Fitting an antibody to a peroxiredoxin surface

How does a binder cover a surface where oily and water-loving groups lie side by side? This site on a peroxiredoxin from Spirosomataceae mixes aromatic and aliphatic side chains with serines, acids and bases, spread over helices and loops. Burying the nonpolar groups is generally favorable, but any polar group covered along with them gives up water and needs a new partner.

Here is the target: MQTKKIEPSSGNGLKSFRPKALQASNTAPDFTILKANGSWQKLPETLENLPYFKLSQLIRLRPLVLSFYSPSWSSYGDIHLELLQKAHKRIKDIGAEILILTNVGPENLSRLTQKYKLSINICYDQNNQIARSFGIFSENYPIWKRTTGISEQVPLPATYIIMPNRLIIHDFVDEDFDNFFSIRELEAFIKVYLRN

And here is our starting antibody Fv: VH: QVQLVQSGAEVKKPGASVKVSCKGSGYTFTKYLIHWVRQAPGQRLEWIGEIPVGYGLPRYNQKFKGRVTLTVDISASTAYMELSSLRSEDTAVYYCARIRPIPGPDQIWGQGTLVTVSS VL: DVVMTQSPLSLPVTPGEPASISCRSSQSFLDGLNPNGLNWYLQKPGQSPQLLIYGVSNRASGVPDRFSGSGSGTDFTLKISRVEAEDVGVYYCMQYELGTYTFGQGTKVEIK

This is the structural model for those sequences.
């Protein structure tokens, strides 16, 4: 066997299917965000006192750059966060927000934000449920194990631009952990859509 | 075949700078990190820094604050480590290593470059 | 700064017998965000380092089954189930979770 392959797994003899990542032109799931699961730098005023809210409520007035992250990604994760930090002011200045979803529980978000001096909204994705709904995680078809030695359950690297109506207008997904999203592409897609 | 070939040994005086090259071949240069590690005589390995070749965002060991610069020349498939304000304790073998940005089973190391700093 | 401490620093072995090398971190990996951020390297005499184990317990390409890694928190172990003459050299652990990358002092394995 020349290369590491991800084999379908099944608990009852049924085949597990490869998840298909959401892409541009798809509609983002209207997932629920528990406020206690996040470290919020800024929320819309209408959400500040709610214990939970939907994605659609978060993005009602402006587009969102939604980006998945895991500290188990090692140097890939470090570079990913650094790029998001570099993009943050530029993305805010053109009228969008950034949210990071991570498999790090809320009890450890303060360590994460302190370690990277992170000034971006970040939220725990419990049991990778949101990642699963985006098609970038499946415990029964662990794509990340094809090219990595990560033993933890992690999402694939993915960054989306989601409009207020939950239309995805840009996607970046990296199954091989060898590329990164482009700040200039994020800006370009946001600017084009906001001009129209 | 995948290789990293480093520049030859150098002798420098205190206060000078050195620039070590690390040329990669047999693989897609831009898909990897280059790490730099040194080993003084009889001492442990010491990480200097890393550079993601395709994105040029170097990170450094804070011990070398302001003295080390990592760069790449993509067209030449070559990474460089420049260390300035050399001291005698900088005498070491300097290694480059090709490492995926994610934990994985494969790493390729250069042959090492001896840098001697003597007055 | 994180300090990685190896034990023993010198390990004379008889071929065919097991060997074990300990690596201890000054800070718990359980307090970090990547609890498995530890590699093992072998540097044979006159050679560049080579990866043996990544992510605590995963063997690198071409590394024989006699090598295994384990551990968590502050304490990590590399085991060689049956030492062979080709296994001589200096073994290093390296952490990549608790700050910049740091190596242990090395454990010199040599034949008695």
């Amino acid at each position: 066997m020349q290369t590491k392959k991800i084999e379908p797994s099944s608990g009852n003899g049924l085949k597990s299917f490869r998840p298909k990542a959401l892409q541009a032109s798809n509609t983002a799931p209207d997932f629920t965000i528990l406020k206690a699961n996040g470290s919020w730098q800024k929320l819309p005023e209408t959400l500040e006192n709610l214990p939970y809210f939907k994605l659609s409520q978060l993005i009602r007035l402006r587009p969102l750059v939604l980006s998945f992250y895991s500290p188990s990604w090692s140097s890939y994760g470090d570079i990913h966060l650094e790029l998001l930090q570099k993009a943050h002011k530029r993305i805010k200045d053109i009228g969008a927000e950034i949210l990071i979803l991570t498999n790090v529980g809320p009890e450890n978000l303060s360590r994460l934000t302190q370690k990277y001096k992170l000034s971006i909204n970040i939220c725990y994705d419990q049991n990778n449920q949101i990642a699963r709904s985006f098609g970038i995680f499946s415990e029964n078809y662990p794509i990340w194990k094809r090219t990595t030695g990560i033993s933890e359950q992690v999402p694939l690297p993915a960054t989306y631009i989601i409009m207020p109506n939950r239309l995805i207008i840009h996607d970046f997904v990296d199954e091989d952990f060898d590329n990164f999203f482009s700040i200039r592409e994020l800006e370009a897609f946001i600017k084009v859509y906001l001009r129209n | 075949q995948v290789q990293l070939v480093q520049s030859g040994a150098e002798v420098k005086k205190p206060g000078a700078s050195v620039k070590v090259s690390c040329k990669g071949s047999g693989y897609t240069f831009t898909k990897y990190l280059i790490h730099w590690v040194r080993q003084a005589p009889g001492q442990r390995l010491e990480w200097i820094g890393e550079i993601p070749v395709g994105y040029g965002l170097p990170r450094y060991n804070q011990k070398f604050k302001g003295r080390v610069t990592l760069t790449v020349d993509i067209s030449a498939s070559t990474a460089y480590m420049e260390l300035s304000s050399l001291r005698s304790e900088d005498t070491a073998v300097y290694y480059c290593a090709r490492i995926r940005p994610i934990p994985g089973p494969d790493q390729i190391w250069g042959q090492g470059t001896l840098v001697t700093v003597s007055s | 700064d994180v300090v990685m401490t190896q034990s023993p620093l010198s390990l004379p072995v008889t071929p065919g017998e097991p060997a074990s090398i300990s690596c201890r971190s000054s800070q718990s990996f359980l307090d970090g965000l990547n609890p498995n951020g530890l590699n093992w390297y072998l540097q044979k005499p006159g050679q560049s380092p080579q990866l043996l184990i990544y992510g605590v317990s995963n063997r690198a390409s071409g590394v024989p089954d006699r090598f295994s890694g384990s551990g968590s928190g502050t304490d990590f172990t590399l085991k060689i189930s049956r030492v062979e003459a080709e296994d001589v050299g200096v073994y290093y652990c390296m952490q990549y979770e608790l700050g910049t990358y740091t190596f242990g002092q090395g454990t010199k394995v040599e034949i008695k």

Every effect on binding that follows, like every structure, is inferred by computation rather than observed. Antibody residues carry the label VH or VL, and unlabelled residues belong to the target. Numbering runs sequentially along each chain, not by an antibody scheme. Each mutant is made from, and compared with, the best design so far, which we call the incumbent.

We begin with VL Y101N in CDR-L3, where the tyrosine hydrogen-bonds to S75. Predicted affinity rises, and this mutant becomes the incumbent. The asparagine has no steady contact with the target, but VH P101 now rests against S75. Perhaps removing the ring lets CDR-H3 settle more closely.

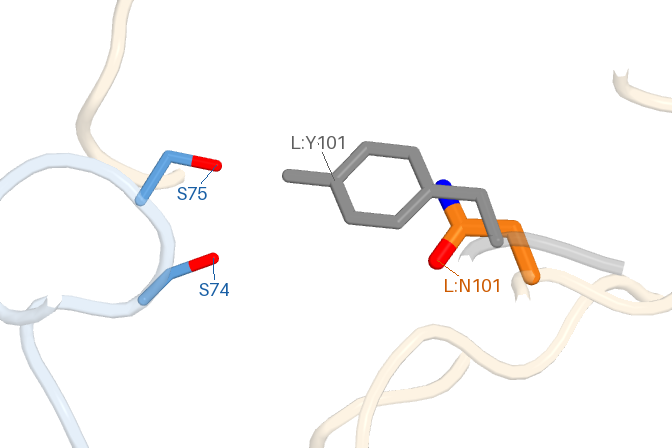
VL Y101N beside target S74 and S75, with the old side chain gray, the new one orange and the target residues blue. These views use one predicted model apiece and draw its polar contacts as dashes; the text counts only contacts that most of the models share.

Next comes VH I102L in CDR-H3. The isoleucine sits among W73, T148, I150 and F177, a largely nonpolar cluster. Computed binding goes down sharply, and we keep the incumbent. Leucine trades I150 for Y76, while VL N36 loses its hydrogen bond to S151 and VL N58 its bond to the G149 backbone. These side chains are isomers, so shape is the likely cause: moving the branch outward may disturb the fit of neighboring loops.

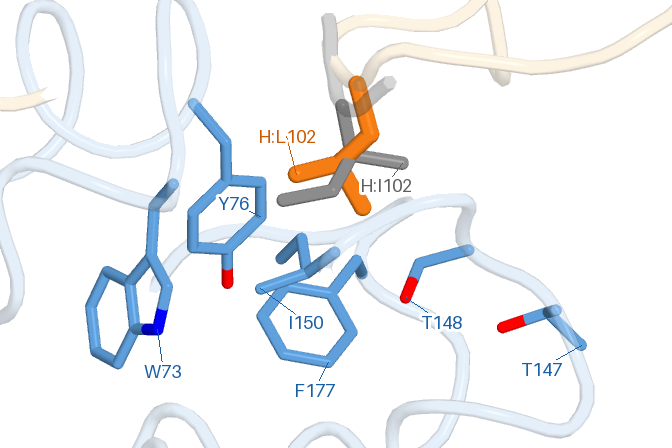
VH I102L among target W73, Y76, T147, T148, I150 and F177.

VL G32D puts an acid in CDR-L1, where the glycine only grazes R111. The predicted effect is negative. The aspartate forms a salt bridge with K115, and its neighbors gain contacts with P71 and N108, but VH P101 no longer packs against S75, and VL N36 lets go of S151. An exposed salt bridge may be worth too little to pay for that rearrangement.

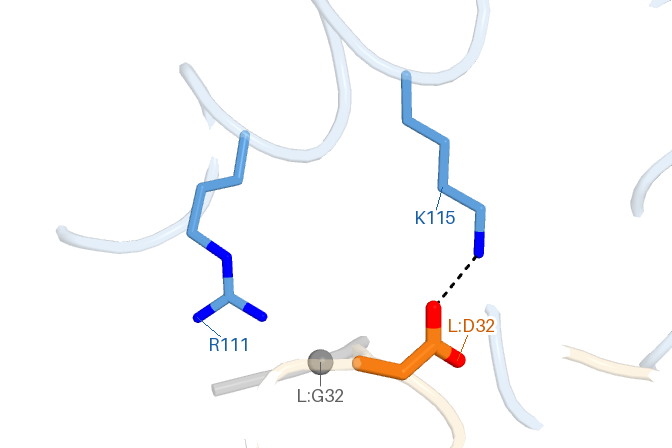
VL G32D with target R111 and K115.

In CDR-H2, VH P52Y replaces a proline that lies against I79. The modelled interface improves, and we carry the tyrosine forward. It keeps the contact with I79 and also reaches F180, so the gain plausibly comes from covering more of this hydrophobic patch.

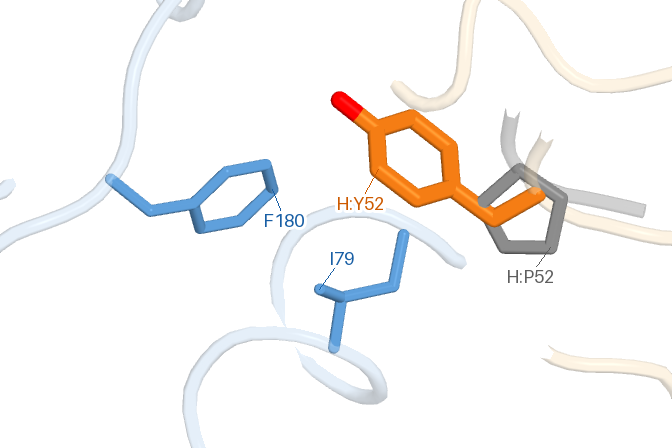
VH P52Y next to target I79 and F180.

Back in CDR-L1, VL D31G removes the side chain from a residue whose backbone hydrogen-bonds to R111. Predicted affinity is essentially unchanged, and the incumbent stays, as it does after any tie. Glycine makes the same backbone bond, which suggests that the carboxylate adds little.

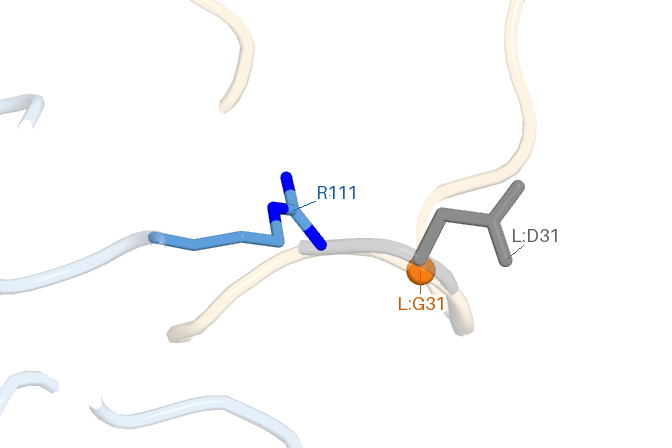
VL D31G beside target R111.

Two positions along, VL L33P replaces a leucine nestled against P71, V104 and L112. Predicted affinity falls. Proline keeps P71 and adds a backbone hydrogen bond to S72, but it does not reach V104 or L112. Farther away, VH Y55 loses its packing against I79 and F180, and VH P101 its backbone bond to S75. Shorter reach and a constrained backbone probably both contribute, outweighing the contacts gained elsewhere.

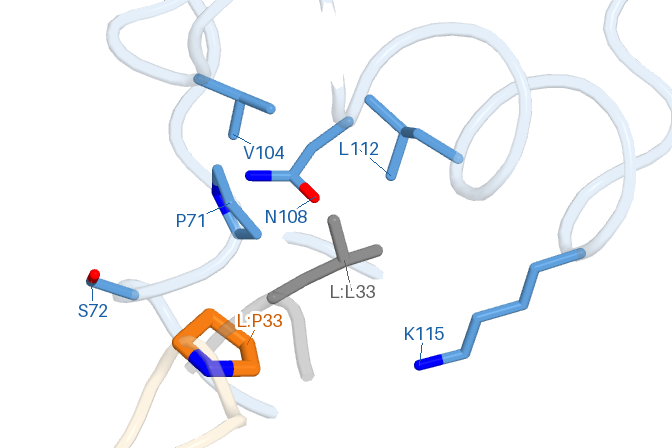
VL L33P with target P71, S72, V104, N108, L112 and K115.

What about VL N36K? This CDR-L1 asparagine hydrogen-bonds to S151 and E152 and leans on the latter. Computed binding holds about level. Lysine only brushes those residues and forms no salt bridge with the glutamate. Either the original bonds are worth little, or a loose attraction between opposite charges makes up for them.

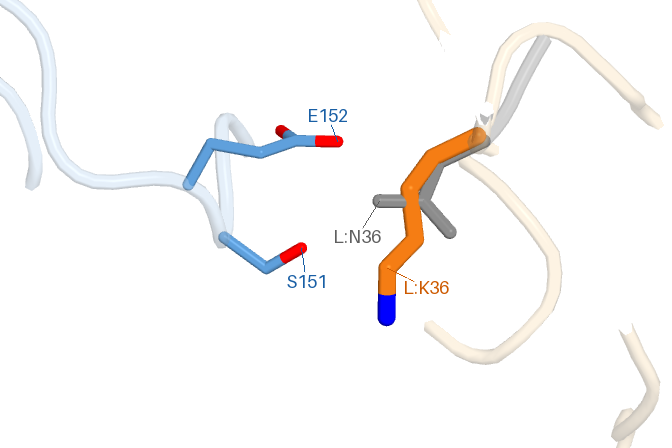
VL N36K near target S151 and E152.

VH P103G takes us to a CDR-H3 proline that touches S74 and I150 and shares a backbone hydrogen bond with G149. The predicted effect is roughly neutral. Glycine retains only a glancing contact with S74, while VH P101 gains a backbone bond to that serine and stops packing against S75. The contacts do not readily explain why so much can go at so little cost.

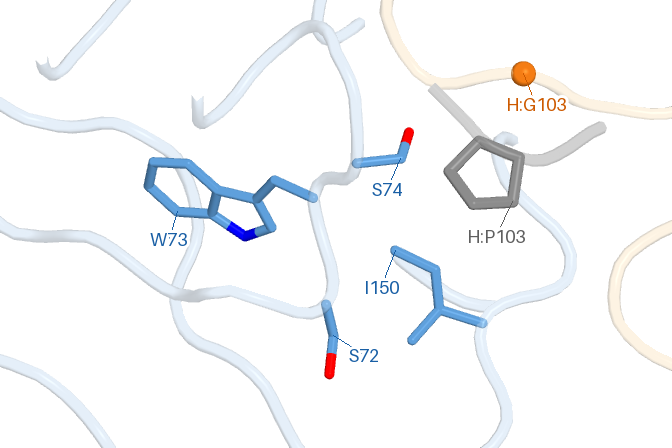
VH P103G alongside target S72, W73, S74 and I150.

With VL L33F we return to the leucine that meets P71, V104 and L112. Predicted affinity stays about where it was. Phenylalanine keeps all those partners and extends to R111 and K115. Set beside the proline mutant, this suggests that covering the nonpolar patch matters, while reaching its charged rim adds little.

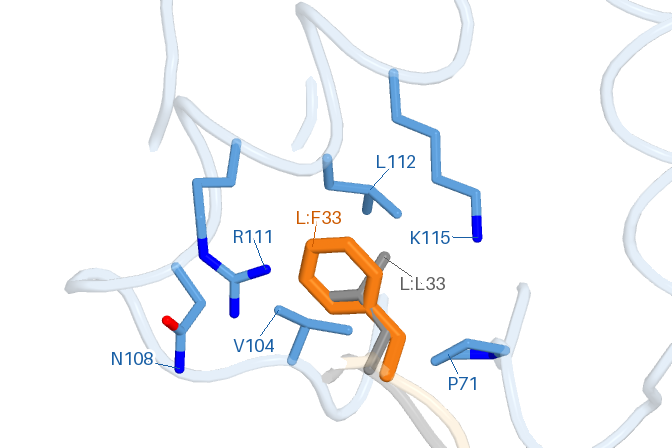
VL L33F among target P71, V104, N108, R111, L112 and K115.

VL N36V puts a branched hydrocarbon in place of the asparagine bonded to S151 and E152. The modelled interface deteriorates. Valine scarcely reaches E152, and despite some new contacts elsewhere, CDR-H3 loses packing from VH I102 to Y76 and from VH P103 to I150. Lysine also gives up the asparagine's bonds, so their loss alone is an unlikely explanation. Valine may suit these polar surroundings, or the loop's shape, less well.

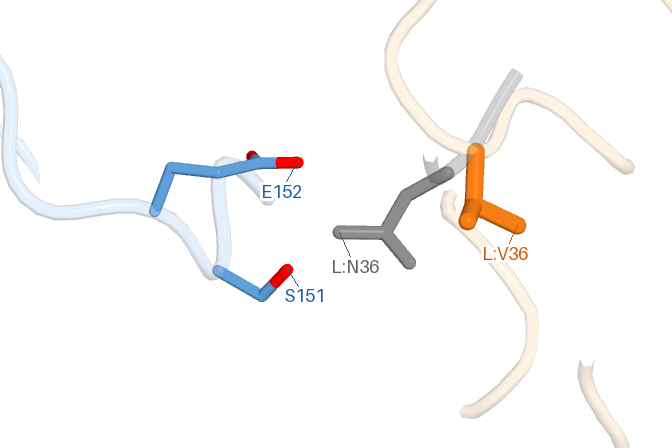
VL N36V near target S151 and E152.

Next door, VL P35H changes a proline that is only just in touch with E152. Computed binding hardly moves. Histidine has the same marginal contact, as we might expect at the edge of an interface.

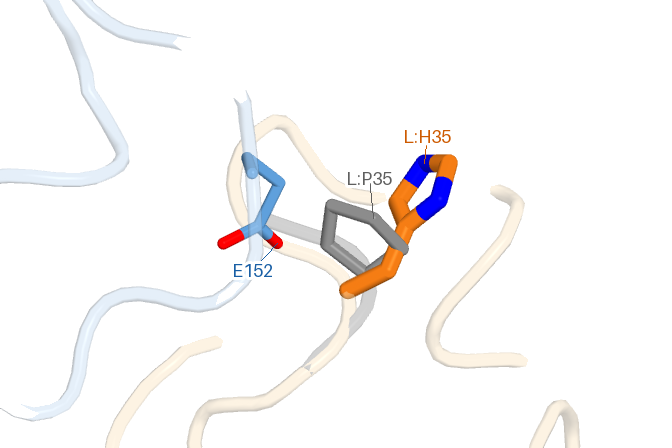
VL P35H beside target E152.

VL N34Y enlarges a CDR-L1 residue that lightly contacts P71, S72 and E152. Predicted affinity decreases. The tyrosine presses against P71 and S72, so the contacts offer no clear reason. The ring might strain the loop or screen polar groups from water, but that is conjecture.

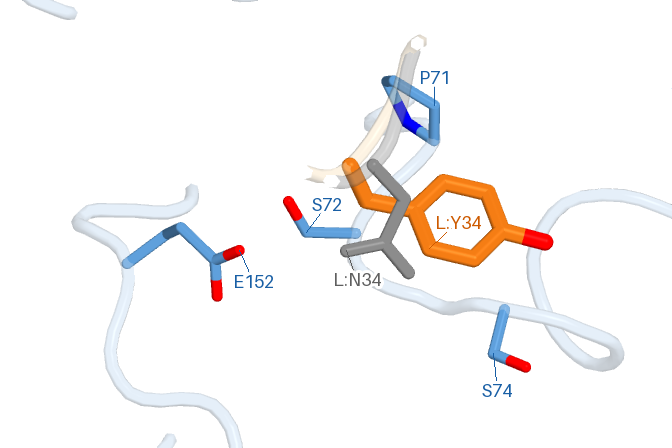
VL N34Y with target P71, S72, S74 and E152.

Now consider VH P101Q in CDR-H3. The proline makes backbone-to-backbone hydrogen bonds with S75 and Y76 and fits against both, as well as I79. Computed binding goes down. Glutamine preserves the bonds but loses I79. The contacts of VH I102 with Y76 and VH P103 with I150 also go, as does the bond from VH K31 to N179. The proline ring probably supplies both nonpolar surface and a loop shape that positions its neighbors.

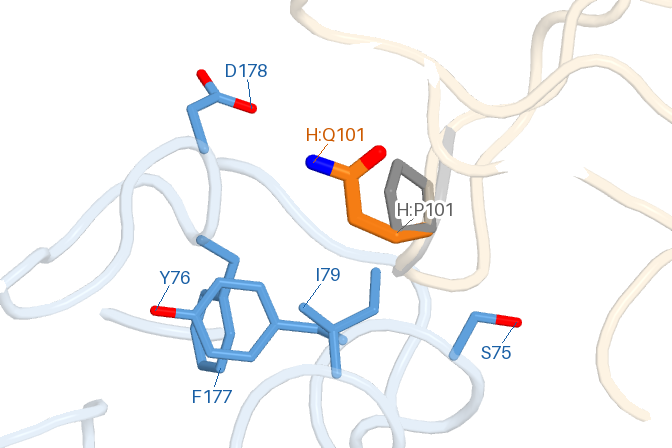
VH P101Q with target S75, Y76, I79, F177 and D178.

VH I102V trims one carbon from the isoleucine, which in the incumbent contacts W73, Y76, T148, I150 and F177. Predicted affinity increases, giving us a new incumbent. Valine keeps Y76, T148 and F177, and S151 switches its hydrogen bond from VL N36 to VL N58. Valine and leucine both lose I150, so that loss alone cannot explain their opposite outcomes. The position seems to prefer branching at the beta carbon, with the smaller valine fitting more easily.

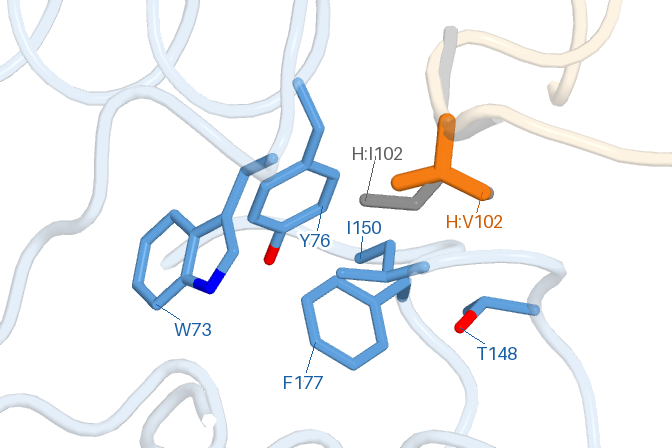
VH I102V among target W73, Y76, T148, I150 and F177.

VL D31E lengthens the acidic residue whose backbone bonds to R111. The modelled interface is about as good as before. The same bond persists, and since aspartate, glycine and glutamate all fare alike, the main chain appears to do the work.

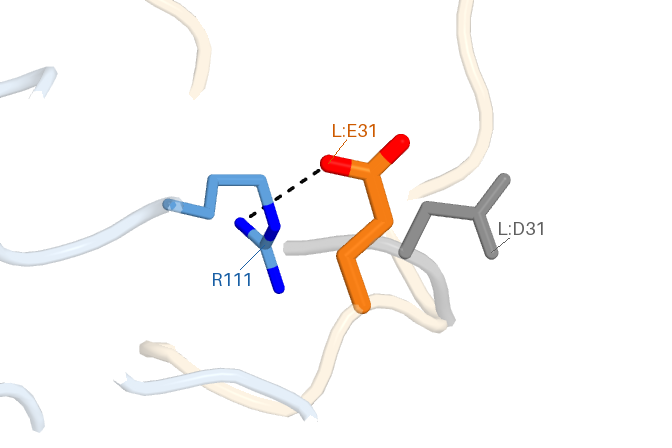
VL D31E beside target R111.

VL G32L adds a bulky nonpolar side chain to the glycine that skims R111. Predicted affinity shows no clear change. Leucine also makes only faint contact there, and the gains of its neighbors at P71 and N108 come with losses elsewhere at I79 and S151. Because bulk is tolerated, the earlier trouble with aspartate likely reflects its charge or polarity.

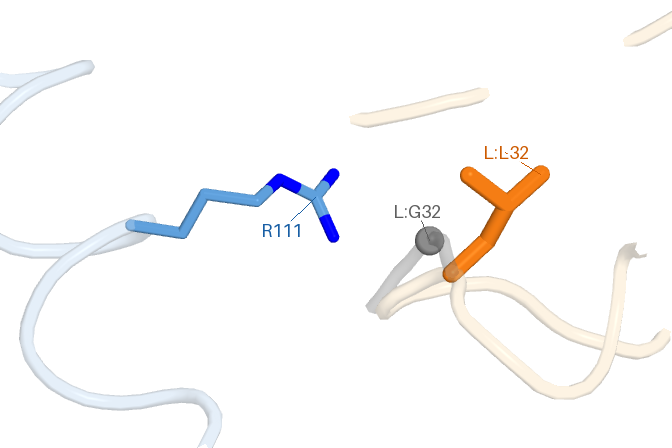
VL G32L beside target R111.

The best design overall therefore combines VL Y101N, VH P52Y and VH I102V. Its predicted binding is far better than that of the start, and its interface is modelled with confidence.

Here is its sequence: VH: QVQLVQSGAEVKKPGASVKVSCKGSGYTFTKYLIHWVRQAPGQRLEWIGEIYVGYGLPRYNQKFKGRVTLTVDISASTAYMELSSLRSEDTAVYYCARIRPVPGPDQIWGQGTLVTVSS VL: DVVMTQSPLSLPVTPGEPASISCRSSQSFLDGLNPNGLNWYLQKPGQSPQLLIYGVSNRASGVPDRFSGSGSGTDFTLKISRVEAEDVGVYYCMQYELGTNTFGQGTKVEIK

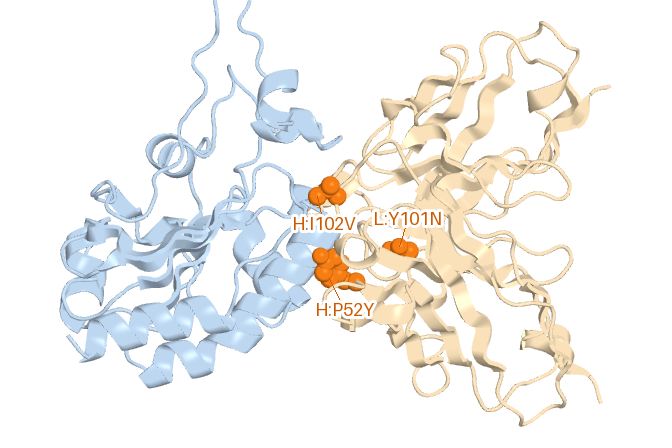
The whole final complex, with the target pale blue, the binder pale orange and the side chains that differ from the start as orange spheres.

So what does this target want? At the center, the predictions favor a CDR-H3 that bonds to the target's backbone and fits compactly: proline at VH 101 against S75 and Y76, and a small beta-branched residue at VH 102 against Y76, T148 and F177. On the flanks they favor hydrophobic cover, with tyrosine at VH 52 spanning I79 and F180, and leucine or phenylalanine at VL 33 over P71, V104 and L112. They also prefer asparagine to tyrosine at VL 101, and a polar residue at VL 36. The model adds hydrogen bonds from VH R100 to the backbone of T147 and D176, and a salt bridge from VH R59 to D78, although no mutant tests these.

The predictions leave some freedom at VL 31, VL 35 and VH 103. They argue most strongly against leucine at VH 102, and also against glutamine at VH 101, aspartate at VL 32, proline at VL 33, tyrosine at VL 34 and valine at VL 36. On this surface, they favor a side chain that fits its place over one that simply adds contacts.